Substitutions in a nanobody against holo-[acyl-carrier-protein] synthase

The target is holo-[acyl-carrier-protein] synthase from Chlamydia pneumoniae, and the binder is a nanobody (VHH). Every structure and every effect on binding described here comes from a computational model, not from measurement.

Target sequence: MEIIHIGTDIIEISRIREAIATHGNRLLNRIFTEAEQKYCLEKTDPIPSFAGRFAGKEAVAKALGTGIGSVVAWKDIEVFKVSHGPEVLLPSHVYAKIGISKVILSISHCKEYATATAIALA

Starting design: QLQLVESGGGLVQAGGSMRLSCAASGFTGNYIVGWHRQAPGKQRELVAKIFFDMELYDDSVKGRFTISRDNTKNTVYLQMNSLKVEDTAVYYCAAIPINAGRAKIYWGQGTQVTVSS

Residues are numbered sequentially along each chain, not by an antibody scheme. The starting design sits across two helical stretches of the target and their adjoining loops. From CDR2, K49, F51, M54 and L56 gather around target L41, while F52 and D53 meet target N25. In CDR1, N30 hydrogen-bonds to the backbone of target A21, and I32 rests on target P46. CDR3 reaches from target R17 to T44 and D45. All substitutions are in the binder, and each candidate is built on the running best, initially this design.

1. F51→I replaces an aromatic ring that lies against target L28 and L41. Predicted binding is greatly reduced, and the starting design stays. The model cannot place this candidate reliably. Isoleucine is also hydrophobic, so the likely problem is shape: it branches right beside the backbone and may fit poorly against the two leucines.

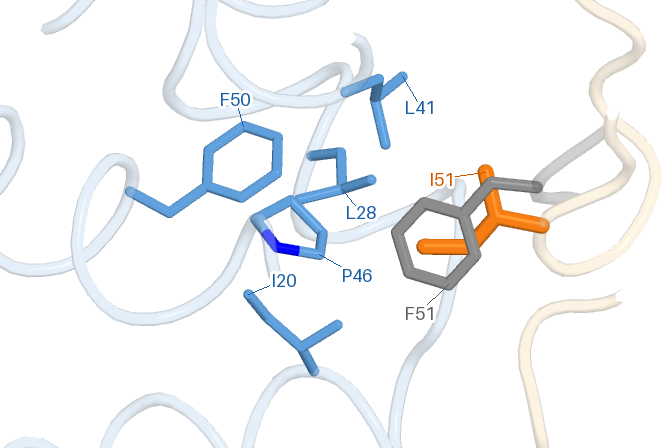
F51→I near target L28, L41 and F50, with the old side chain gray, the new one orange and target residues blue. Dashes in these pictures mark polar contacts in a single prediction; the text follows the consensus of the predictions, so the two can differ.

2. M54→T shortens a CDR2 side chain that stretches along target E34, Q37, K38 and L41. The candidate is predicted to bind more tightly and becomes the running best. Threonine gives up target E34 but keeps the other three contacts and adds a hydrogen bond to Q37, while binder I32 now reaches target L41. A compact polar group plausibly suits this partly polar helix face better than a long, flexible methionine.

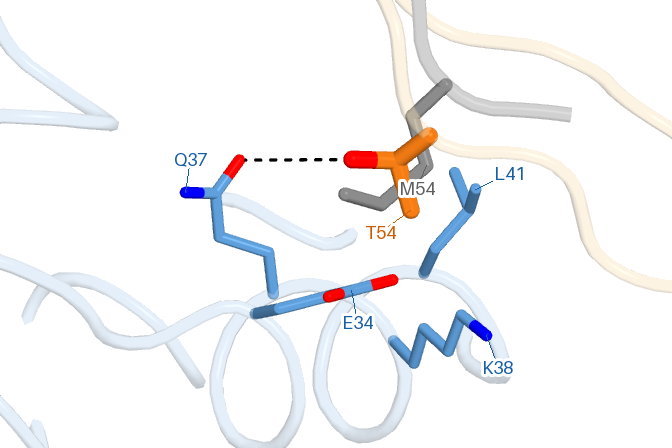
M54→T beside target E34, Q37, K38 and L41.

3. D53→E lengthens the acidic residue that hydrogen-bonds to target N25. Predicted binding is essentially unchanged, so the substitution is not kept. Glutamate preserves the bond and adds some packing against the same asparagine, which suggests that either length can serve.

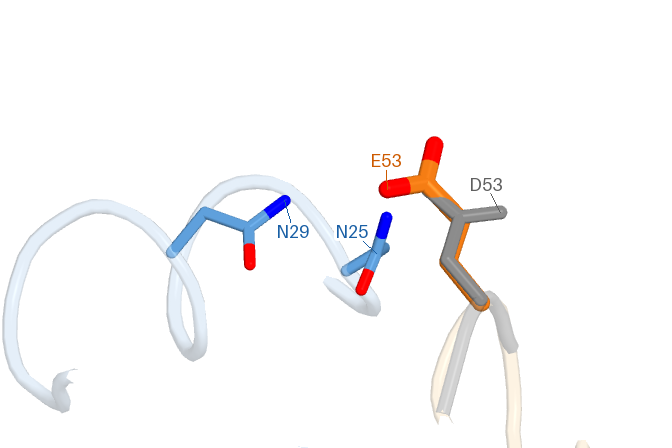
D53→E with target N25 and N29.

4. N99→T alters a CDR3 residue that only grazes target R17 and A21. This is probably a poorer predicted binder, and it is set aside. The threonine's backbone hydrogen-bonds to target R17, and binder F51 picks up target I20. These gains do not explain the apparent decline.

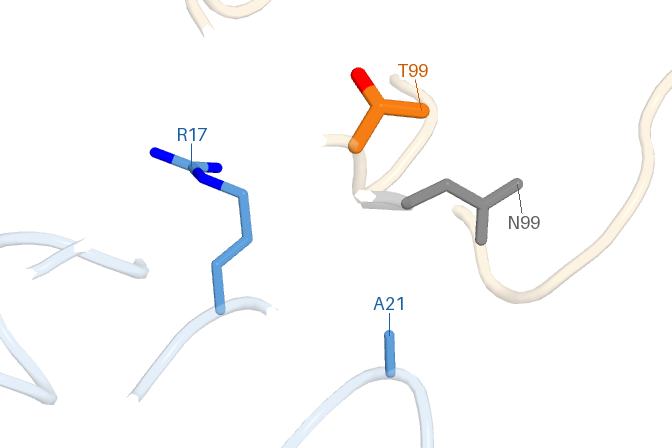
N99→T beside target R17 and A21.

5. K49→Q, F52→Q, I98→L and G101→R come together. Binder K49 lies against target L41 and hydrogen-bonds to the backbone of L41 and K43, while binder F52 covers target G24, N25 and L28. In CDR3, I98 skims target R17, I20 and A21, and G101 skims that same arginine. By the model, the candidate is far less likely to bind, and it is dropped. No dependable pose emerges. Losing the lysine's bonds or the aromatic cover could be responsible, but the four effects cannot be separated.

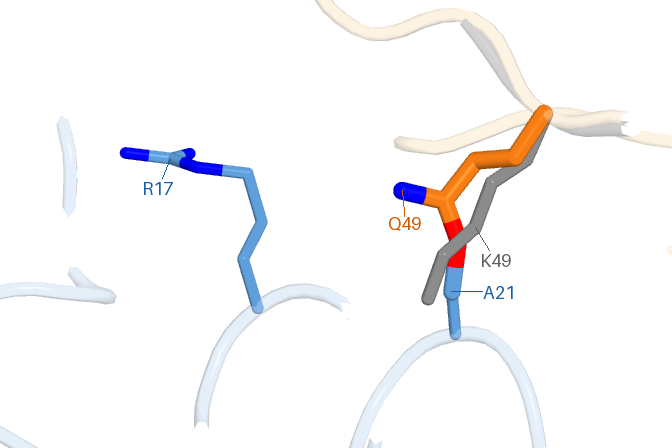
K49→Q with target R17 and A21, the previous binder overlaid on the new pose.

6. D53→E and N99→T return, joined by I96→R. Beforehand, binder D53 bonds to target N25, binder N99 grazes target R17 and A21, and binder I96 rests on target T44. Predicted binding is improved, and all three enter the running best. The arginine keeps the contact with target T44 and forms a salt bridge to D45. The glutamate holds target N25, and the threonine lightly touches target R17. Binder I98 gains target A21, while binder A103 and I105 lose their contacts with the target loop. The salt bridge is a tempting explanation, since neither other substitution helps alone, but the three may act jointly.

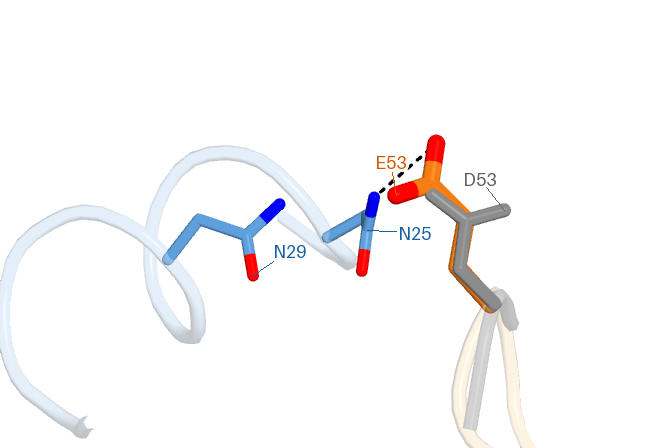
D53→E shown against target N25 and N29.

7. This candidate combines F51→V, T54→E, E55→Q and T99→Q. Binder F51 contacts target L28 and L41, and binder T54 bonds to target Q37 while lying along K38 and L41. The other two make only glancing contacts, E55 with target K38 and L41, and T99 with target R17. The result is a much poorer predicted binder and is discarded. Its placement is too uncertain to read contacts from. Valine shares the branching of the isoleucine in candidate 1, making position 51 a suspect, though not an isolated cause.

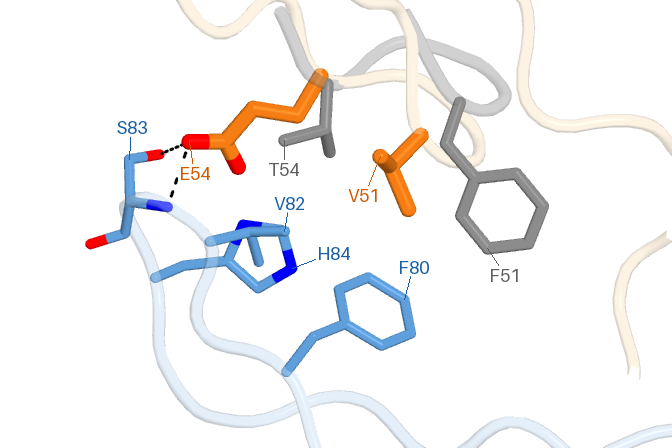
T54→E and F51→V with target F80, V82, S83 and H84, the previous binder overlaid on the new pose.

8. F51→L, F52→Y, E55→T and R96→L are made together. The two phenylalanines span target G24, N25, L28 and L41, the glutamate brushes target K38 and L41, and the arginine pairs with target D45. Predicted binding stays about level, and the running best stands. Binder L51 keeps both target leucines and adds target F50. The tyrosine hydrogen-bonds to the backbone of target I20 and A21, and the threonine's backbone bonds to target K38. Binder L96 touches target D45 without a salt bridge, and the backbone of binder R102 now bonds to that aspartate. Gains and losses may cancel, or each may be small.

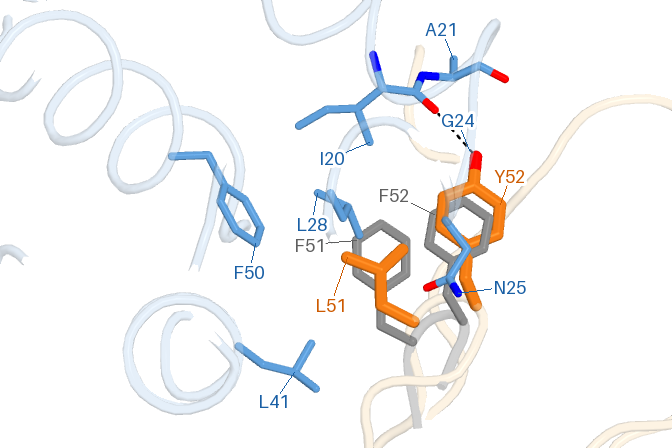
F52→Y and F51→L among target I20, A21, N25, L28, L41 and F50.

9. I32→V trims one carbon from the CDR1 residue resting on target P46. The candidate is predicted to bind more weakly, so isoleucine stays. Valine touches target L41 as well as P46, and binder F51, F52 and I98 also gain hydrophobic contacts. The contacts do not account for the loss, a reminder that touching more residues need not mean fitting better.

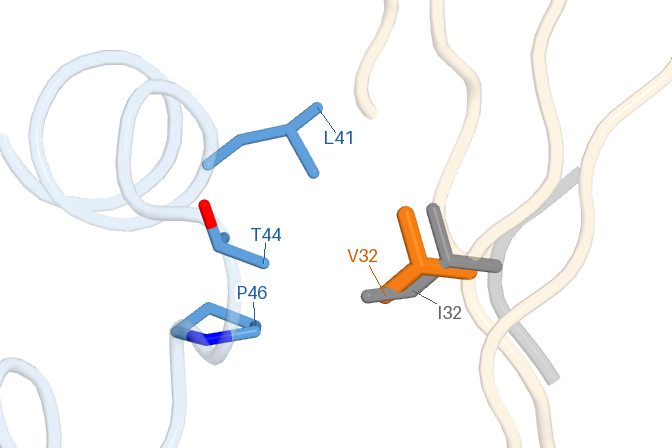
I32→V near target L41, T44 and P46.

10. I32→V now comes with T54→I, A100→I and G101→P. Binder I32 sits on target P46, and binder T54 bonds to target Q37. The alanine and glycine skim target R17, the glycine also D45. There is no clear change in predicted binding, and nothing is carried forward. Binder I54 lies along target Q37, K38 and L41 without the hydrogen bond, the valine again adds target L41, and the proline settles against target R17. Binder I100 remains peripheral. Since the valine alone is unfavorable, something among the other three may compensate.

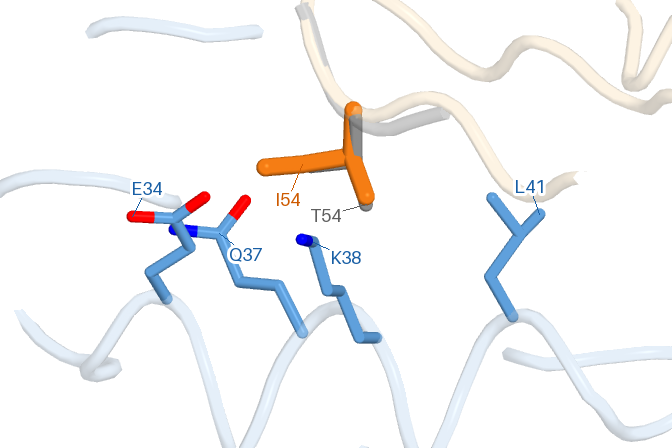
T54→I beside target E34, Q37, K38 and L41.

11. The substitutions are K49→I, E53→I, E55→Y and G101→K. The first two replace the hydrogen-bond partners of the target's L41 and K43 backbone and of its N25. The others replace light contacts with target K38 and L41, and with R17 and D45. Predicted binding is sharply reduced, and the candidate is rejected. The model finds no convincing arrangement. An isoleucine side chain cannot hydrogen-bond, so the loss of polar anchors is a plausible cause.

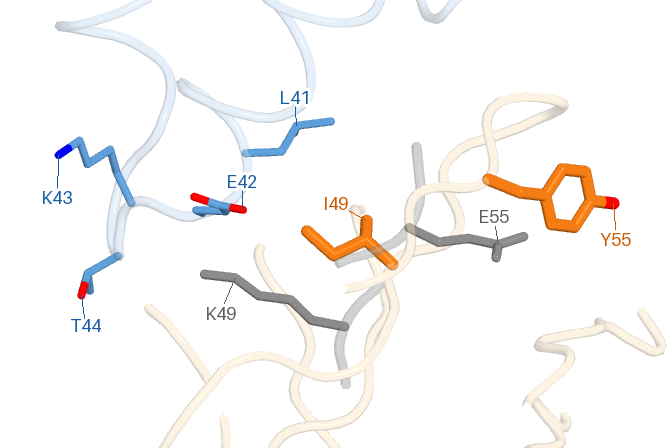
K49→I and E55→Y with target L41, E42, K43 and T44.

12. R96→P replaces the arginine that lies on target T44 and pairs with D45. The model rates this candidate far less likely to bind, and arginine remains. There is no trustworthy pose to inspect. Leucine is tolerated here in candidate 8, so the lost charge seems insufficient as an explanation. More likely, proline's constrained backbone and missing amide hydrogen distort the base of CDR3.

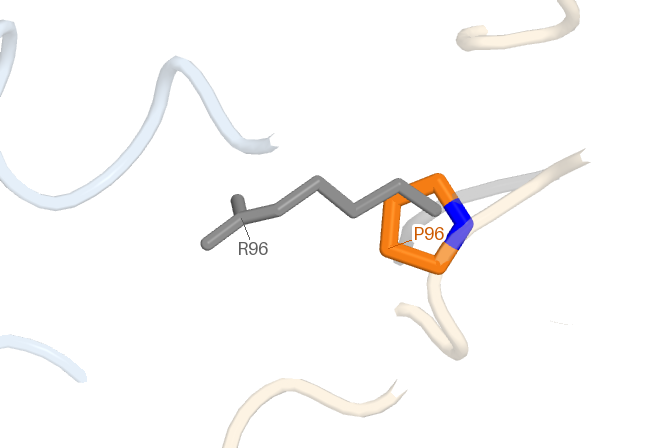
R96→P with the previous binder overlaid on the new pose and no target residue near enough to draw.

13. I32→V, K49→W and T99→Y change one residue in each CDR. The old side chains respectively rest on target P46, bond to the backbone of target L41 and K43, and graze target R17. This candidate is predicted to bind far more weakly and is not kept. Its position on the target is unresolved. Every candidate that replaces binder K49 has fared this way, which suggests that the lysine matters, although it is never changed alone.

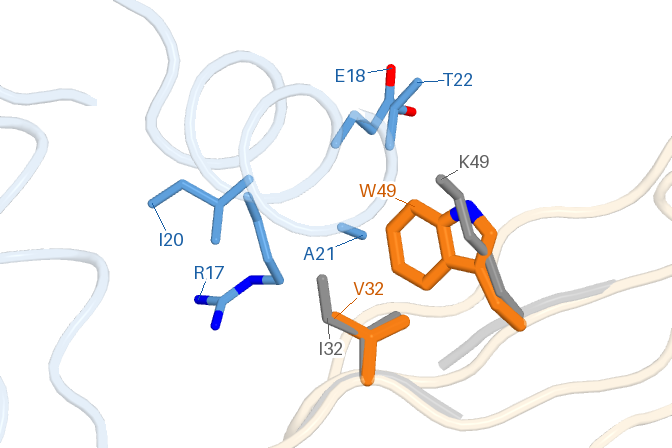
K49→W and I32→V with target R17, E18, I20, A21 and T22, the previous binder overlaid on the new pose.

14. F52→Y, E53→S and E55→T all fall in CDR2. In order, the old residues cover target G24, N25 and L28, bond to N25, and brush K38 and L41. Predicted binding is much the same, leaving the running best in place. Tyrosine keeps the ring's contacts and bonds to the backbone of target I20. Serine holds target N25 through both side chain and backbone, and the threonine's backbone bonds to target K38. The extra hydrogen bonds may merely repay the cost of displacing water.

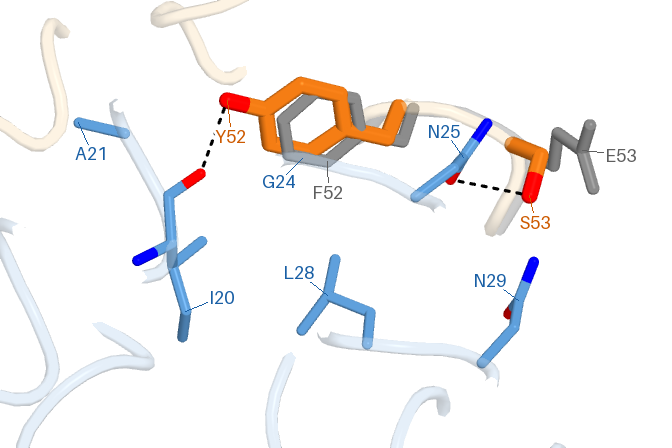
F52→Y and E53→S among target I20, G24, N25, L28 and N29.

15. F51→L, E55→T, G101→P and I105→T are combined. The phenylalanine lies on target L28 and L41, the glutamate brushes target K38 and L41, and the glycine skims target R17 and D45. The isoleucine has no consistent partner. The candidate is a better predicted binder and takes over as running best. Leucine keeps target L41, the backbone of binder T55 bonds to target K38, and proline rests against target R17. Binder F52 gains target I20, while binder T105 stays off the interface. Proline may also stiffen CDR3, but no single substitution can claim the gain: the first three also appear in candidates with unchanged predicted binding.

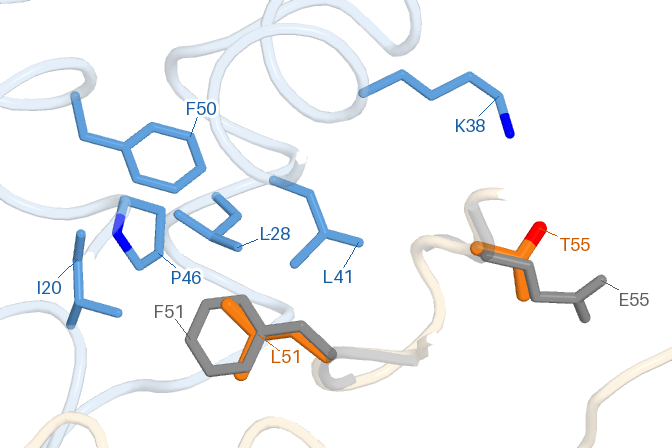
F51→L and E55→T near target L28, K38, L41 and F50.

16. R96→N shortens and neutralizes an arginine that now touches target T44 but no longer pairs with D45. Predicted binding is about unchanged, and arginine is retained. Asparagine only just reaches target T44, and binder R102 no longer sits near the like charge of target K111. Position 96 apparently does not need a positive charge in this setting.

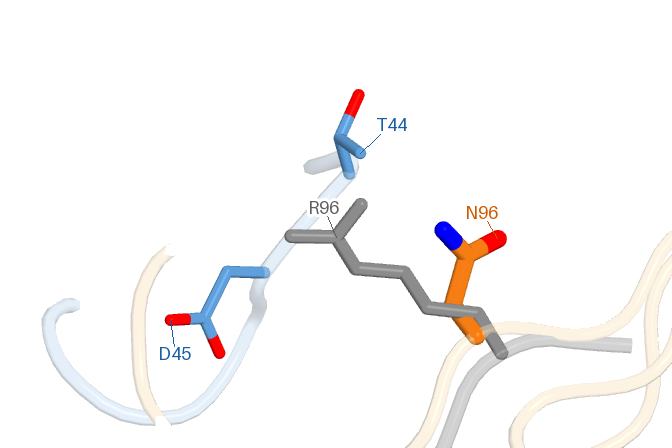
R96→N beside target T44 and D45.

The overall best is candidate 15, which carries F51→L, D53→E, M54→T, E55→T, I96→R, N99→T, G101→P and I105→T. It is predicted to bind far more tightly than the starting design, and its interface is modelled with confidence.

Final design: QLQLVESGGGLVQAGGSMRLSCAASGFTGNYIVGWHRQAPGKQRELVAKILFETTLYDDSVKGRFTISRDNTKNTVYLQMNSLKVEDTAVYYCAARPITAPRAKTYWGQGTQVTVSS

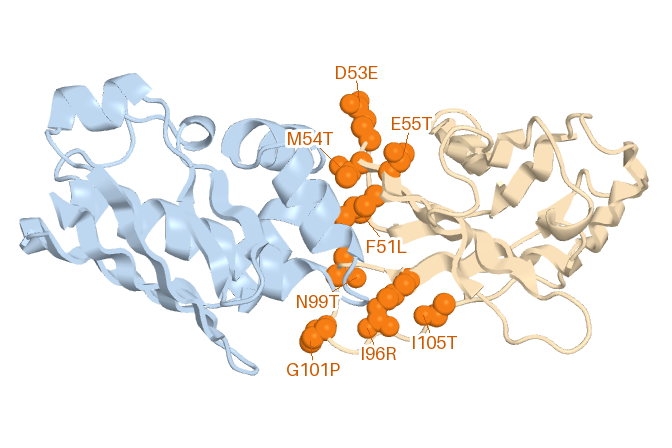
The final complex, with the target pale blue, the binder pale orange and side chains that differ from the start as orange spheres.

Against this target, the predictions favor an interface carried by CDR2 and centered on target L41. In the binder, they favor lysine at 49 to bond with the target's backbone, leucine or phenylalanine at 51, and an aromatic ring at 52 over target G24, N25 and L28. Position 53 suits a hydrogen-bond partner for target N25, and 54 prefers threonine to methionine beside target Q37. Isoleucine is preferred to valine at 32, against target P46. Threonine at 55 and proline at 101 belong to the best combination, though neither is tested alone, and 96 accepts varied side chains. The predictions argue against proline at 96 and isoleucine at 51 and, on the evidence of combined substitutions only, against valine at 51 or replacing the lysine at 49.